Biochemist: A phenylalanine stands out on a helix of our target, a DUF1893 domain-containing protein from a Bacillota bacterium.

The target sequence is: MENRDLALTAFALQKGYSLVLMKEGKLIAAKQGRGIRPLLELIEEDKGQLQGAYLGDKIFGRAAAFLAAYAGFAGVYARVISKPALDILRKYGIEVAFALQVPAILNREETGLCPMETLSATFNRLEEAPGKIREKLRELQQPGLVGKNGAEANNS

The starting 66-residue minibinder is: NSEEELKARLAGMTEEEQVALMERMFKDGSFDQAFDVAMYLYFKDPNHPTVQRMFRAFGEVLQKAQ

Modelled complex:
Amino acid sequence: MENRDLALTAFALQKGYSLVLMKEGKLIAAKQGRGIRPLLELIEEDKGQLQGAYLGDKIFGRAAAFLAAYAGFAGVYARVISKPALDILRKYGIEVAFALQVPAILNREETGLCPMETLSATFNRLEEAPGKIREKLRELQQPGLVGKNGAEANNS
Amino acid sequence: NSEEELKARLAGMTEEEQVALMERMFKDGSFDQAFDVAMYLYFKDPNHPTVQRMFRAFGEVLQKAQ
């Protein structure tokens, strides 16, 4: 680890937290939860604290990389990172470390891409990412008219 | 499990006792346990100055161990 904040984020992930945010030696967020929702919530709740912070996240795909760049994070530690996510982080000069690189983030059944990986292919500008991700999360949470079949197709 | 056992033990202590335990564990090199106590205290008071100082100390120790 290249600095104390990134080292602590990696340790916290090993302790079982799914999302950890460090800035200037201070723990400013720690969350448990699956998918991209915890990270999106941090960005939506931001009071100007995210710029220059270090993020630890268990599973890190291209959509999350857009959020990290949007937020202005200085670095990311990911337990699992997709190649497209790594490319985005490097493009924006975000320091990155990881335990495992994969070609893509898969859905829970491993039958195809995670919906957020697929969605992220539509991103052209950083500012699009929070709104598009929020809209997609709403779609995945609506069990209504699709019933049993549609609920099984939801993001894991 | 050990996490629930730790939470139960901490619930029976004052905050002052919890902080002292955290600091003792860190000084003794019990970093996993010290971190668990620090997180317990963090969720009660995210801005607790002693807890935040502990996170900085954790980062410094972990960085040097790489």

How do they meet?

Structural biologist: The binder's third and fourth helices cover that residue, Phe11, along with the target's Leu8, Lys15, Tyr17 and the strand around Leu27. All structures and binding changes here are computed, not measured. Each step makes replacements in the template, the best design so far.

Biochemist: Is the V37A variant predicted to bind more or less avidly than the starting template?

Structural biologist: More avidly, so it becomes the template. Neither valine nor alanine steadily touches the target. Elsewhere, binder Asp32 gains a salt bridge to target Lys15, while binder Tyr42 loses its hydrogen bond to the target's Ala29 backbone. The benefit is presumably indirect.

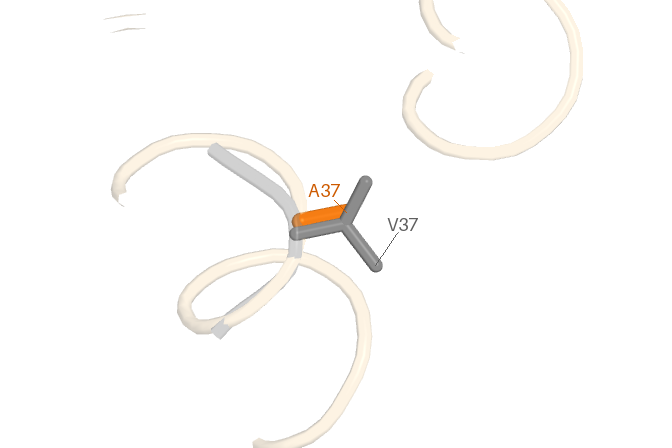
V37A, with no target residue near enough to draw; close-ups show old side chains in gray, new ones in orange and target residues in blue. In every panel, a dashed line is a polar contact in that particular model; the text goes by what most predictions agree on, which may be fewer bonds.

Biochemist: Say we engineer in E23Q/Y42W/L62K. Gain, loss or no real change?

Structural biologist: A large predicted loss. Trp42 extends tyrosine's contact with target Leu27 along to Ala30, but Lys62 keeps only Phe11 of leucine's partners, dropping Ala7 and Leu8. Binder Phe35 also loses Leu8 and Tyr17. Position 23 stays off the interface, and no single replacement can be blamed.

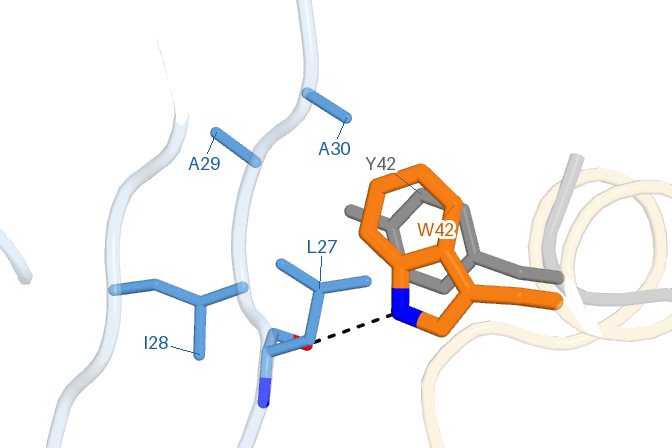
Y42W with target Leu27, Ile28, Ala29 and Ala30.

Biochemist: Is F43H an upgrade or a downgrade?

Structural biologist: A severe downgrade in predicted binding, with no reliable placement on the target. Phe43, on the third helix, rests against target Tyr17. The smaller, more polar histidine probably makes a poor partner for that ring.

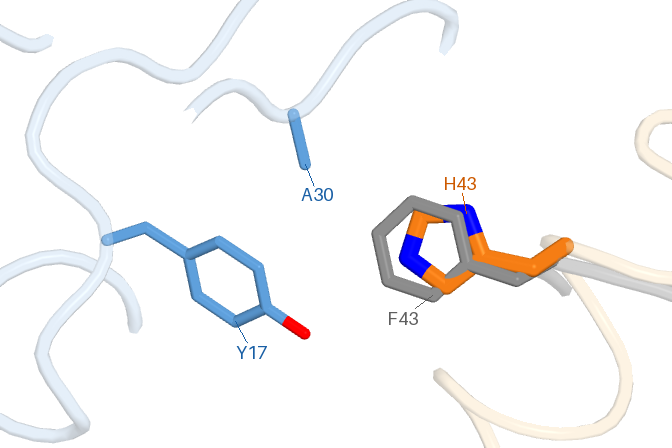
F43H with target Tyr17 and Ala30.

Biochemist: Does D36R/Q63M/Q66E improve on the template?

Structural biologist: No, predicted binding declines sharply, and the complex becomes uncertain. Binder Asp36 pairs with target Lys15, which arginine could repel. Gln63 and Gln66 normally contact the target's N-terminal residues, so those replacements may matter too.

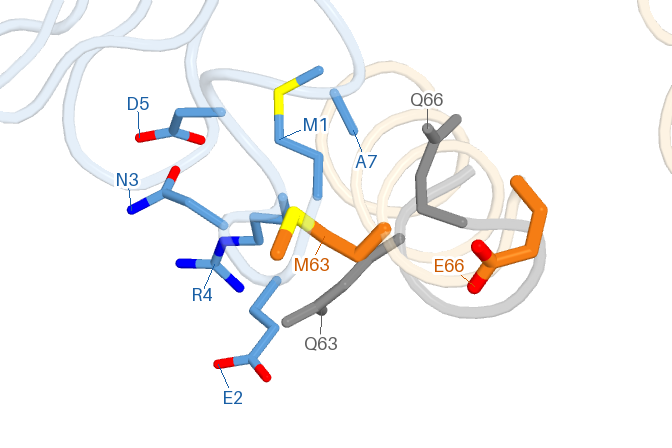
Q63M and Q66E overlaid on the template's pose, with target Met1, Glu2, Asn3, Arg4, Asp5 and Ala7.

Biochemist: Would F43I/R56S/F58L be expected to raise or lower binding?

Structural biologist: Lower it, most likely. Ser56 trades arginine's like-charge encounter with target Arg4 for a hydrogen bond, and adds a backbone bond to Gly25. Position 58 only grazes Leu8 either way. But Ile43 loses the Tyr17 contact, which may outweigh those new bonds.

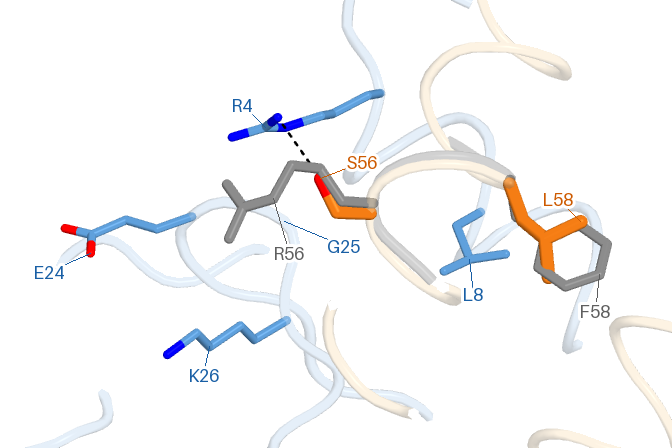
R56S and F58L with target Arg4, Leu8, Glu24, Gly25 and Lys26.

Biochemist: Does Q52A/L62H/Q63A give the target a stronger partner?

Structural biologist: No, a far weaker one by prediction, without a dependable pose. Binder Gln52 lies against target Lys26 and hydrogen-bonds to the Leu27 backbone, which alanine's side chain cannot do. Leu62's nonpolar contacts and Gln63's bond to the Glu2 backbone are also at stake.

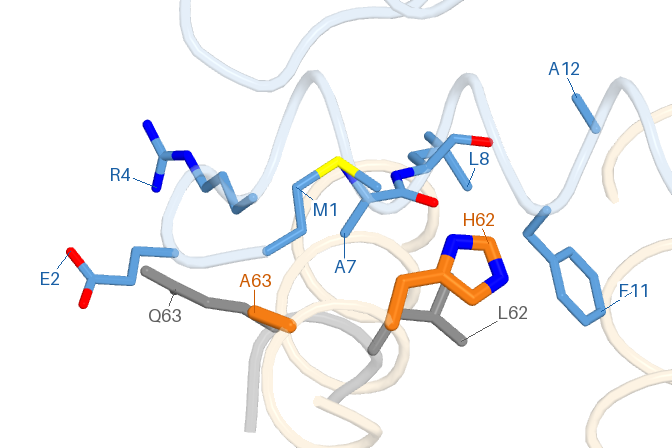
L62H and Q63A overlaid on the template's pose, with target Met1, Glu2, Arg4, Ala7, Leu8, Phe11 and Ala12.

Biochemist: Would D36S/R56L/E60N bind more or less avidly?

Structural biologist: Much less avidly, the prediction says. Two salt bridges disappear, from binder Asp36 to target Lys15 and from Glu60 to Arg4, leaving serine and asparagine in glancing contact. Leu56 keeps arginine's packing without its charge, but that apparently cannot compensate.

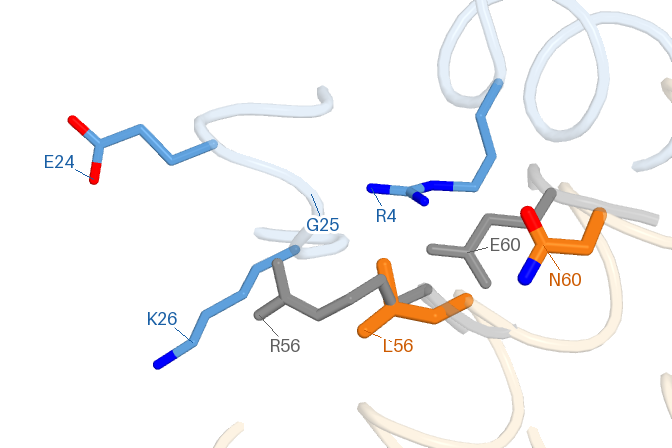
R56L and E60N with target Arg4, Glu24, Gly25 and Lys26.

Biochemist: Suppose we introduce Y42W/Q63A/K64R. Gain or loss?

Structural biologist: A predicted gain, and all three enter the template. Where tyrosine packs only on target Leu27, Trp42 spans Leu27 through Ala30 and hydrogen-bonds to the Leu27 backbone. A broad ring with an NH donor suits a strand edge, making it the likeliest contributor, though it isn't isolated. Ala63 retains only the Asn3 contact, position 64 has no steady partner, and binder Leu62 slips off Leu8.

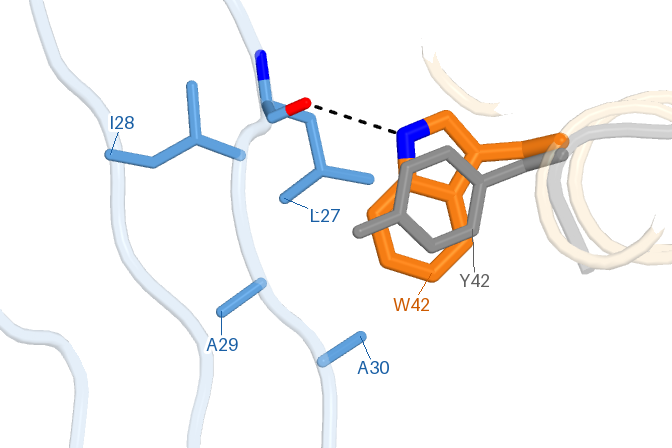
Y42W against target Leu27, Ile28, Ala29 and Ala30.

Biochemist: Is F55L/F58L/L62K an upgrade or a downgrade?

Structural biologist: A predicted upgrade, giving a new template. On the fourth helix, Leu55 keeps phenylalanine's contacts with target Leu8 and Leu27, Leu58 gives up a marginal touch on Leu8, and Lys62 packs on Ala7 and Phe11 as leucine does. Binder Asp32 picks up Phe11. Smaller side chains may seat the helix better, but the contacts explain little.

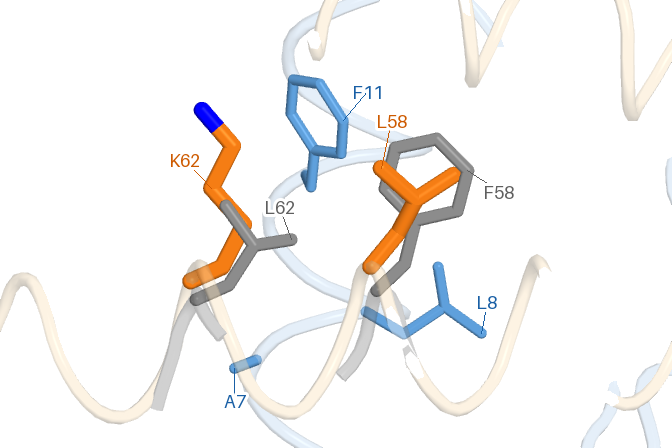
L62K and F58L with target Ala7, Leu8 and Phe11.

Biochemist: Does the reversal K62L improve binding?

Structural biologist: No, predicted binding is on a par, so lysine stays. Both residues touch target Ala7 and Phe11, lysine presumably through its hydrocarbon stem. That suggests the preceding gain comes from position 55, 58 or both.

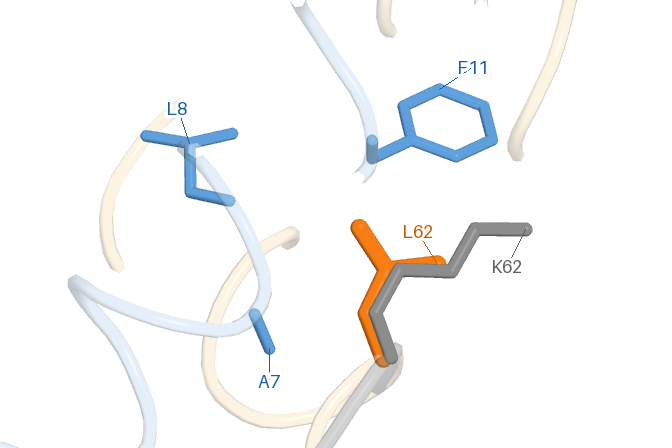
K62L with target Ala7, Leu8 and Phe11.

Biochemist: Should F35H raise or lower binding?

Structural biologist: Lower it drastically, in the prediction, which finds no convincing complex. Binder Phe35 nestles among target Leu8, Phe11, Ala12, Lys15 and Tyr17. Burying a polar ring in that largely hydrophobic hollow is probably costly.

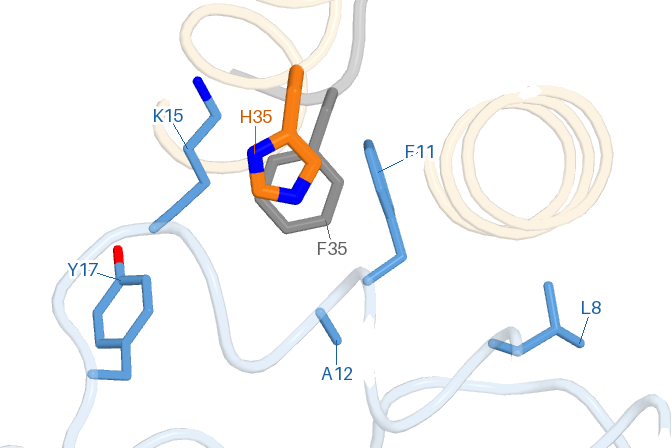
F35H with target Leu8, Phe11, Ala12, Lys15 and Tyr17.

Biochemist: Does L55F/E60R/A63G make a stronger partner?

Structural biologist: No, it is modelled as a weaker one. Arg60 puts a positive charge beside target Arg4, where glutamate forms a salt bridge. Phe55 keeps leucine's partners, while Gly63 leaves Asn3 and merely brushes Ala7. Binder Asp32 also loses its bridge to Lys15. Repulsion is plausible, though returning to the bulkier Phe55 could contribute.

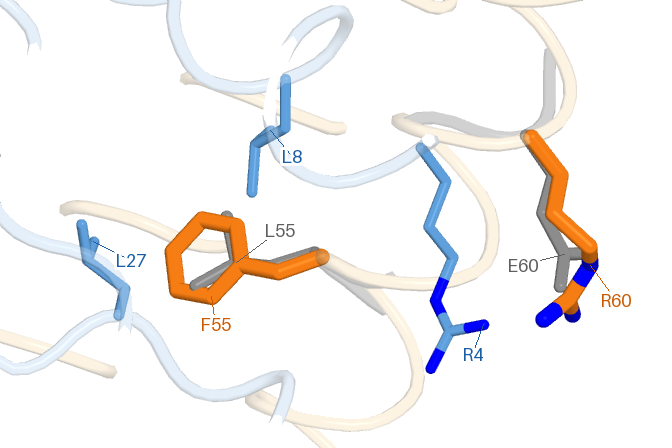
L55F and E60R with target Arg4, Leu8 and Leu27.

Biochemist: Would F43L/L55V/E60K bind more or less avidly?

Structural biologist: Far less avidly by prediction, with no trustworthy pose. The ring facing target Tyr17 is gone, valine may be too short to span Leu8 and Leu27, and lysine reverses the charge facing Arg4. Their shares can't be separated.

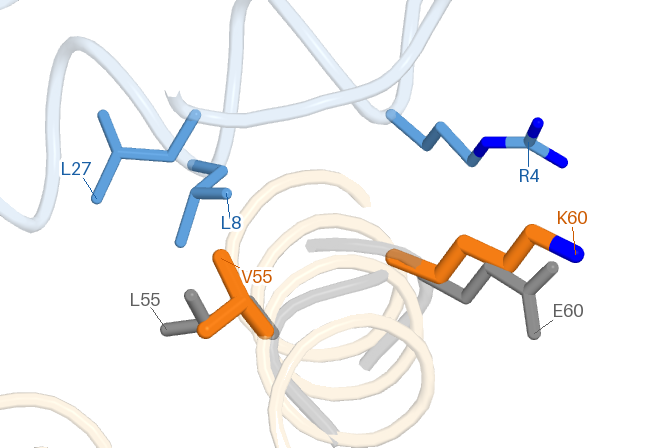
L55V and E60K overlaid on the template's pose, with target Arg4, Leu8 and Leu27.

Biochemist: Say we put in F31R/L55M/K62E. Gain or loss?

Structural biologist: A heavy predicted loss, and the binder's placement is unresolved. In the template, Phe31 skims target Phe11 and Lys62 packs on it, so new charges there may be unwelcome. Methionine could in principle take over Leu55's nonpolar contacts, but the cause remains unclear.

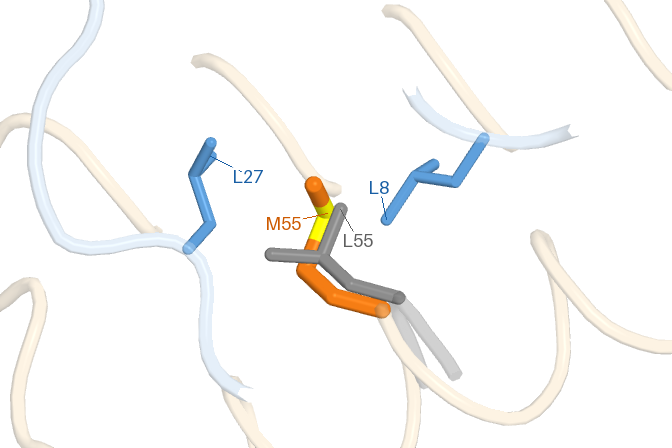
L55M overlaid on the template's pose, with target Leu8 and Leu27.

Biochemist: Is F35K/Q52V/L55F an upgrade or a downgrade?

Structural biologist: A steep predicted downgrade, again lacking a credible complex. Lysine would bring charge into Phe35's hollow, beside target Lys15, and valine cannot make Gln52's hydrogen bond to Leu27. Phe55 seems a lesser suspect, since earlier templates accommodate it.

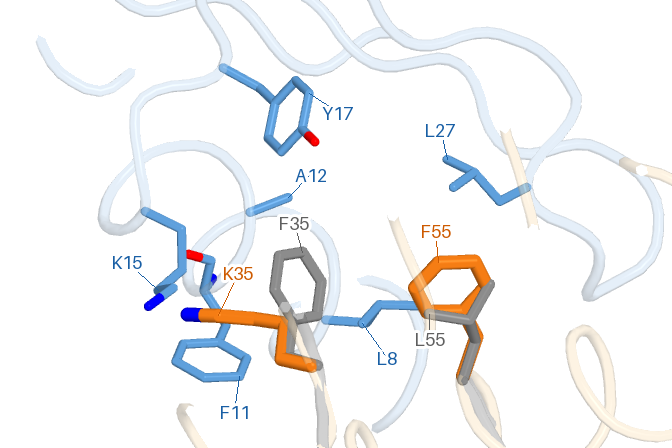
F35K and L55F overlaid on the template's pose, with target Leu8, Phe11, Ala12, Lys15, Tyr17 and Leu27.

Biochemist: Does D36Y/F43I/Q52E improve on the template?

Structural biologist: No, predicted binding falls a long way, and no pose is secure. Tyrosine cannot make Asp36's salt bridge to target Lys15, isoleucine removes the ring facing Tyr17, and glutamate lacks the amide NH with which Gln52 probably bonds to the Leu27 backbone.

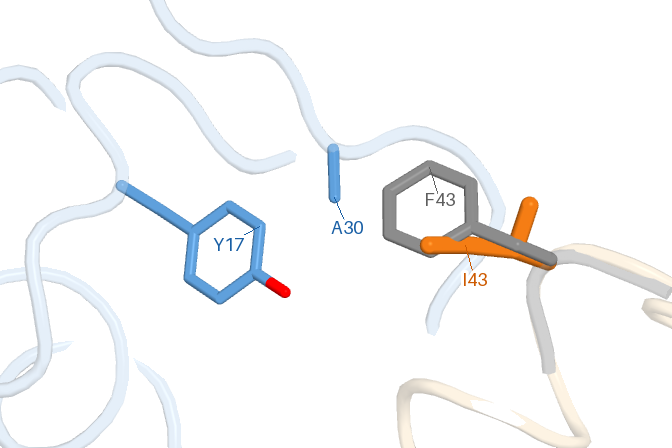
F43I overlaid on the template's pose, with target Tyr17 and Ala30.

Biochemist: Which design comes out best overall?

Structural biologist: The one carrying V37A/Y42W/F55L/F58L/L62K/Q63A/K64R. It is predicted to bind far better than the start, with a confidently modelled interface.

Its sequence is: NSEEELKARLAGMTEEEQVALMERMFKDGSFDQAFDAAMYLWFKDPNHPTVQRMLRALGEVKARAQ

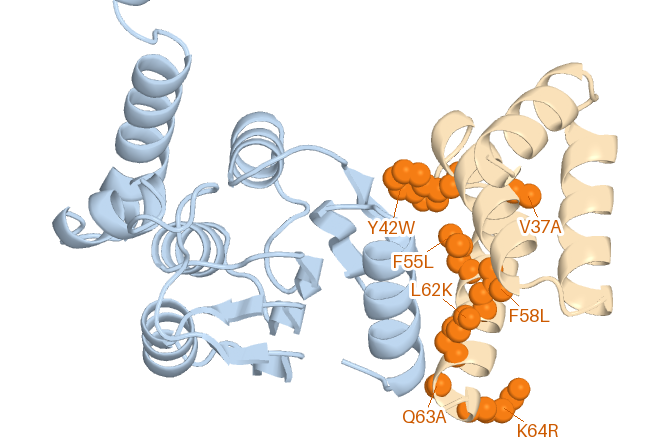
The whole final complex, with the target pale blue, the binder pale orange and side chains that differ from the start as orange spheres.

Biochemist: So what does this target want from a binder?

Structural biologist: The predictions most clearly favor phenylalanine at binder position 35, in the hollow beside target Phe11, and at 43, against Tyr17. Histidine alone at either is very damaging.

Evidence from combined replacements points to Trp42 along the target strand, Gln52 bonding to its backbone, and Leu55 spanning Leu8 and Leu27. The unchanged Met39 adds packing on Tyr17 and Leu27. Around these, the predictions favor acids, with Asp32 and Asp36 facing target Lys15 and Glu60 facing Arg4. Position 62 accepts leucine or lysine, and alanine serves at 37 and 63.

They argue against polar or charged residues at 35, giving up the phenyl ring at 43 or the amide at 52, and neutralizing or reversing the charges at 36 and 60.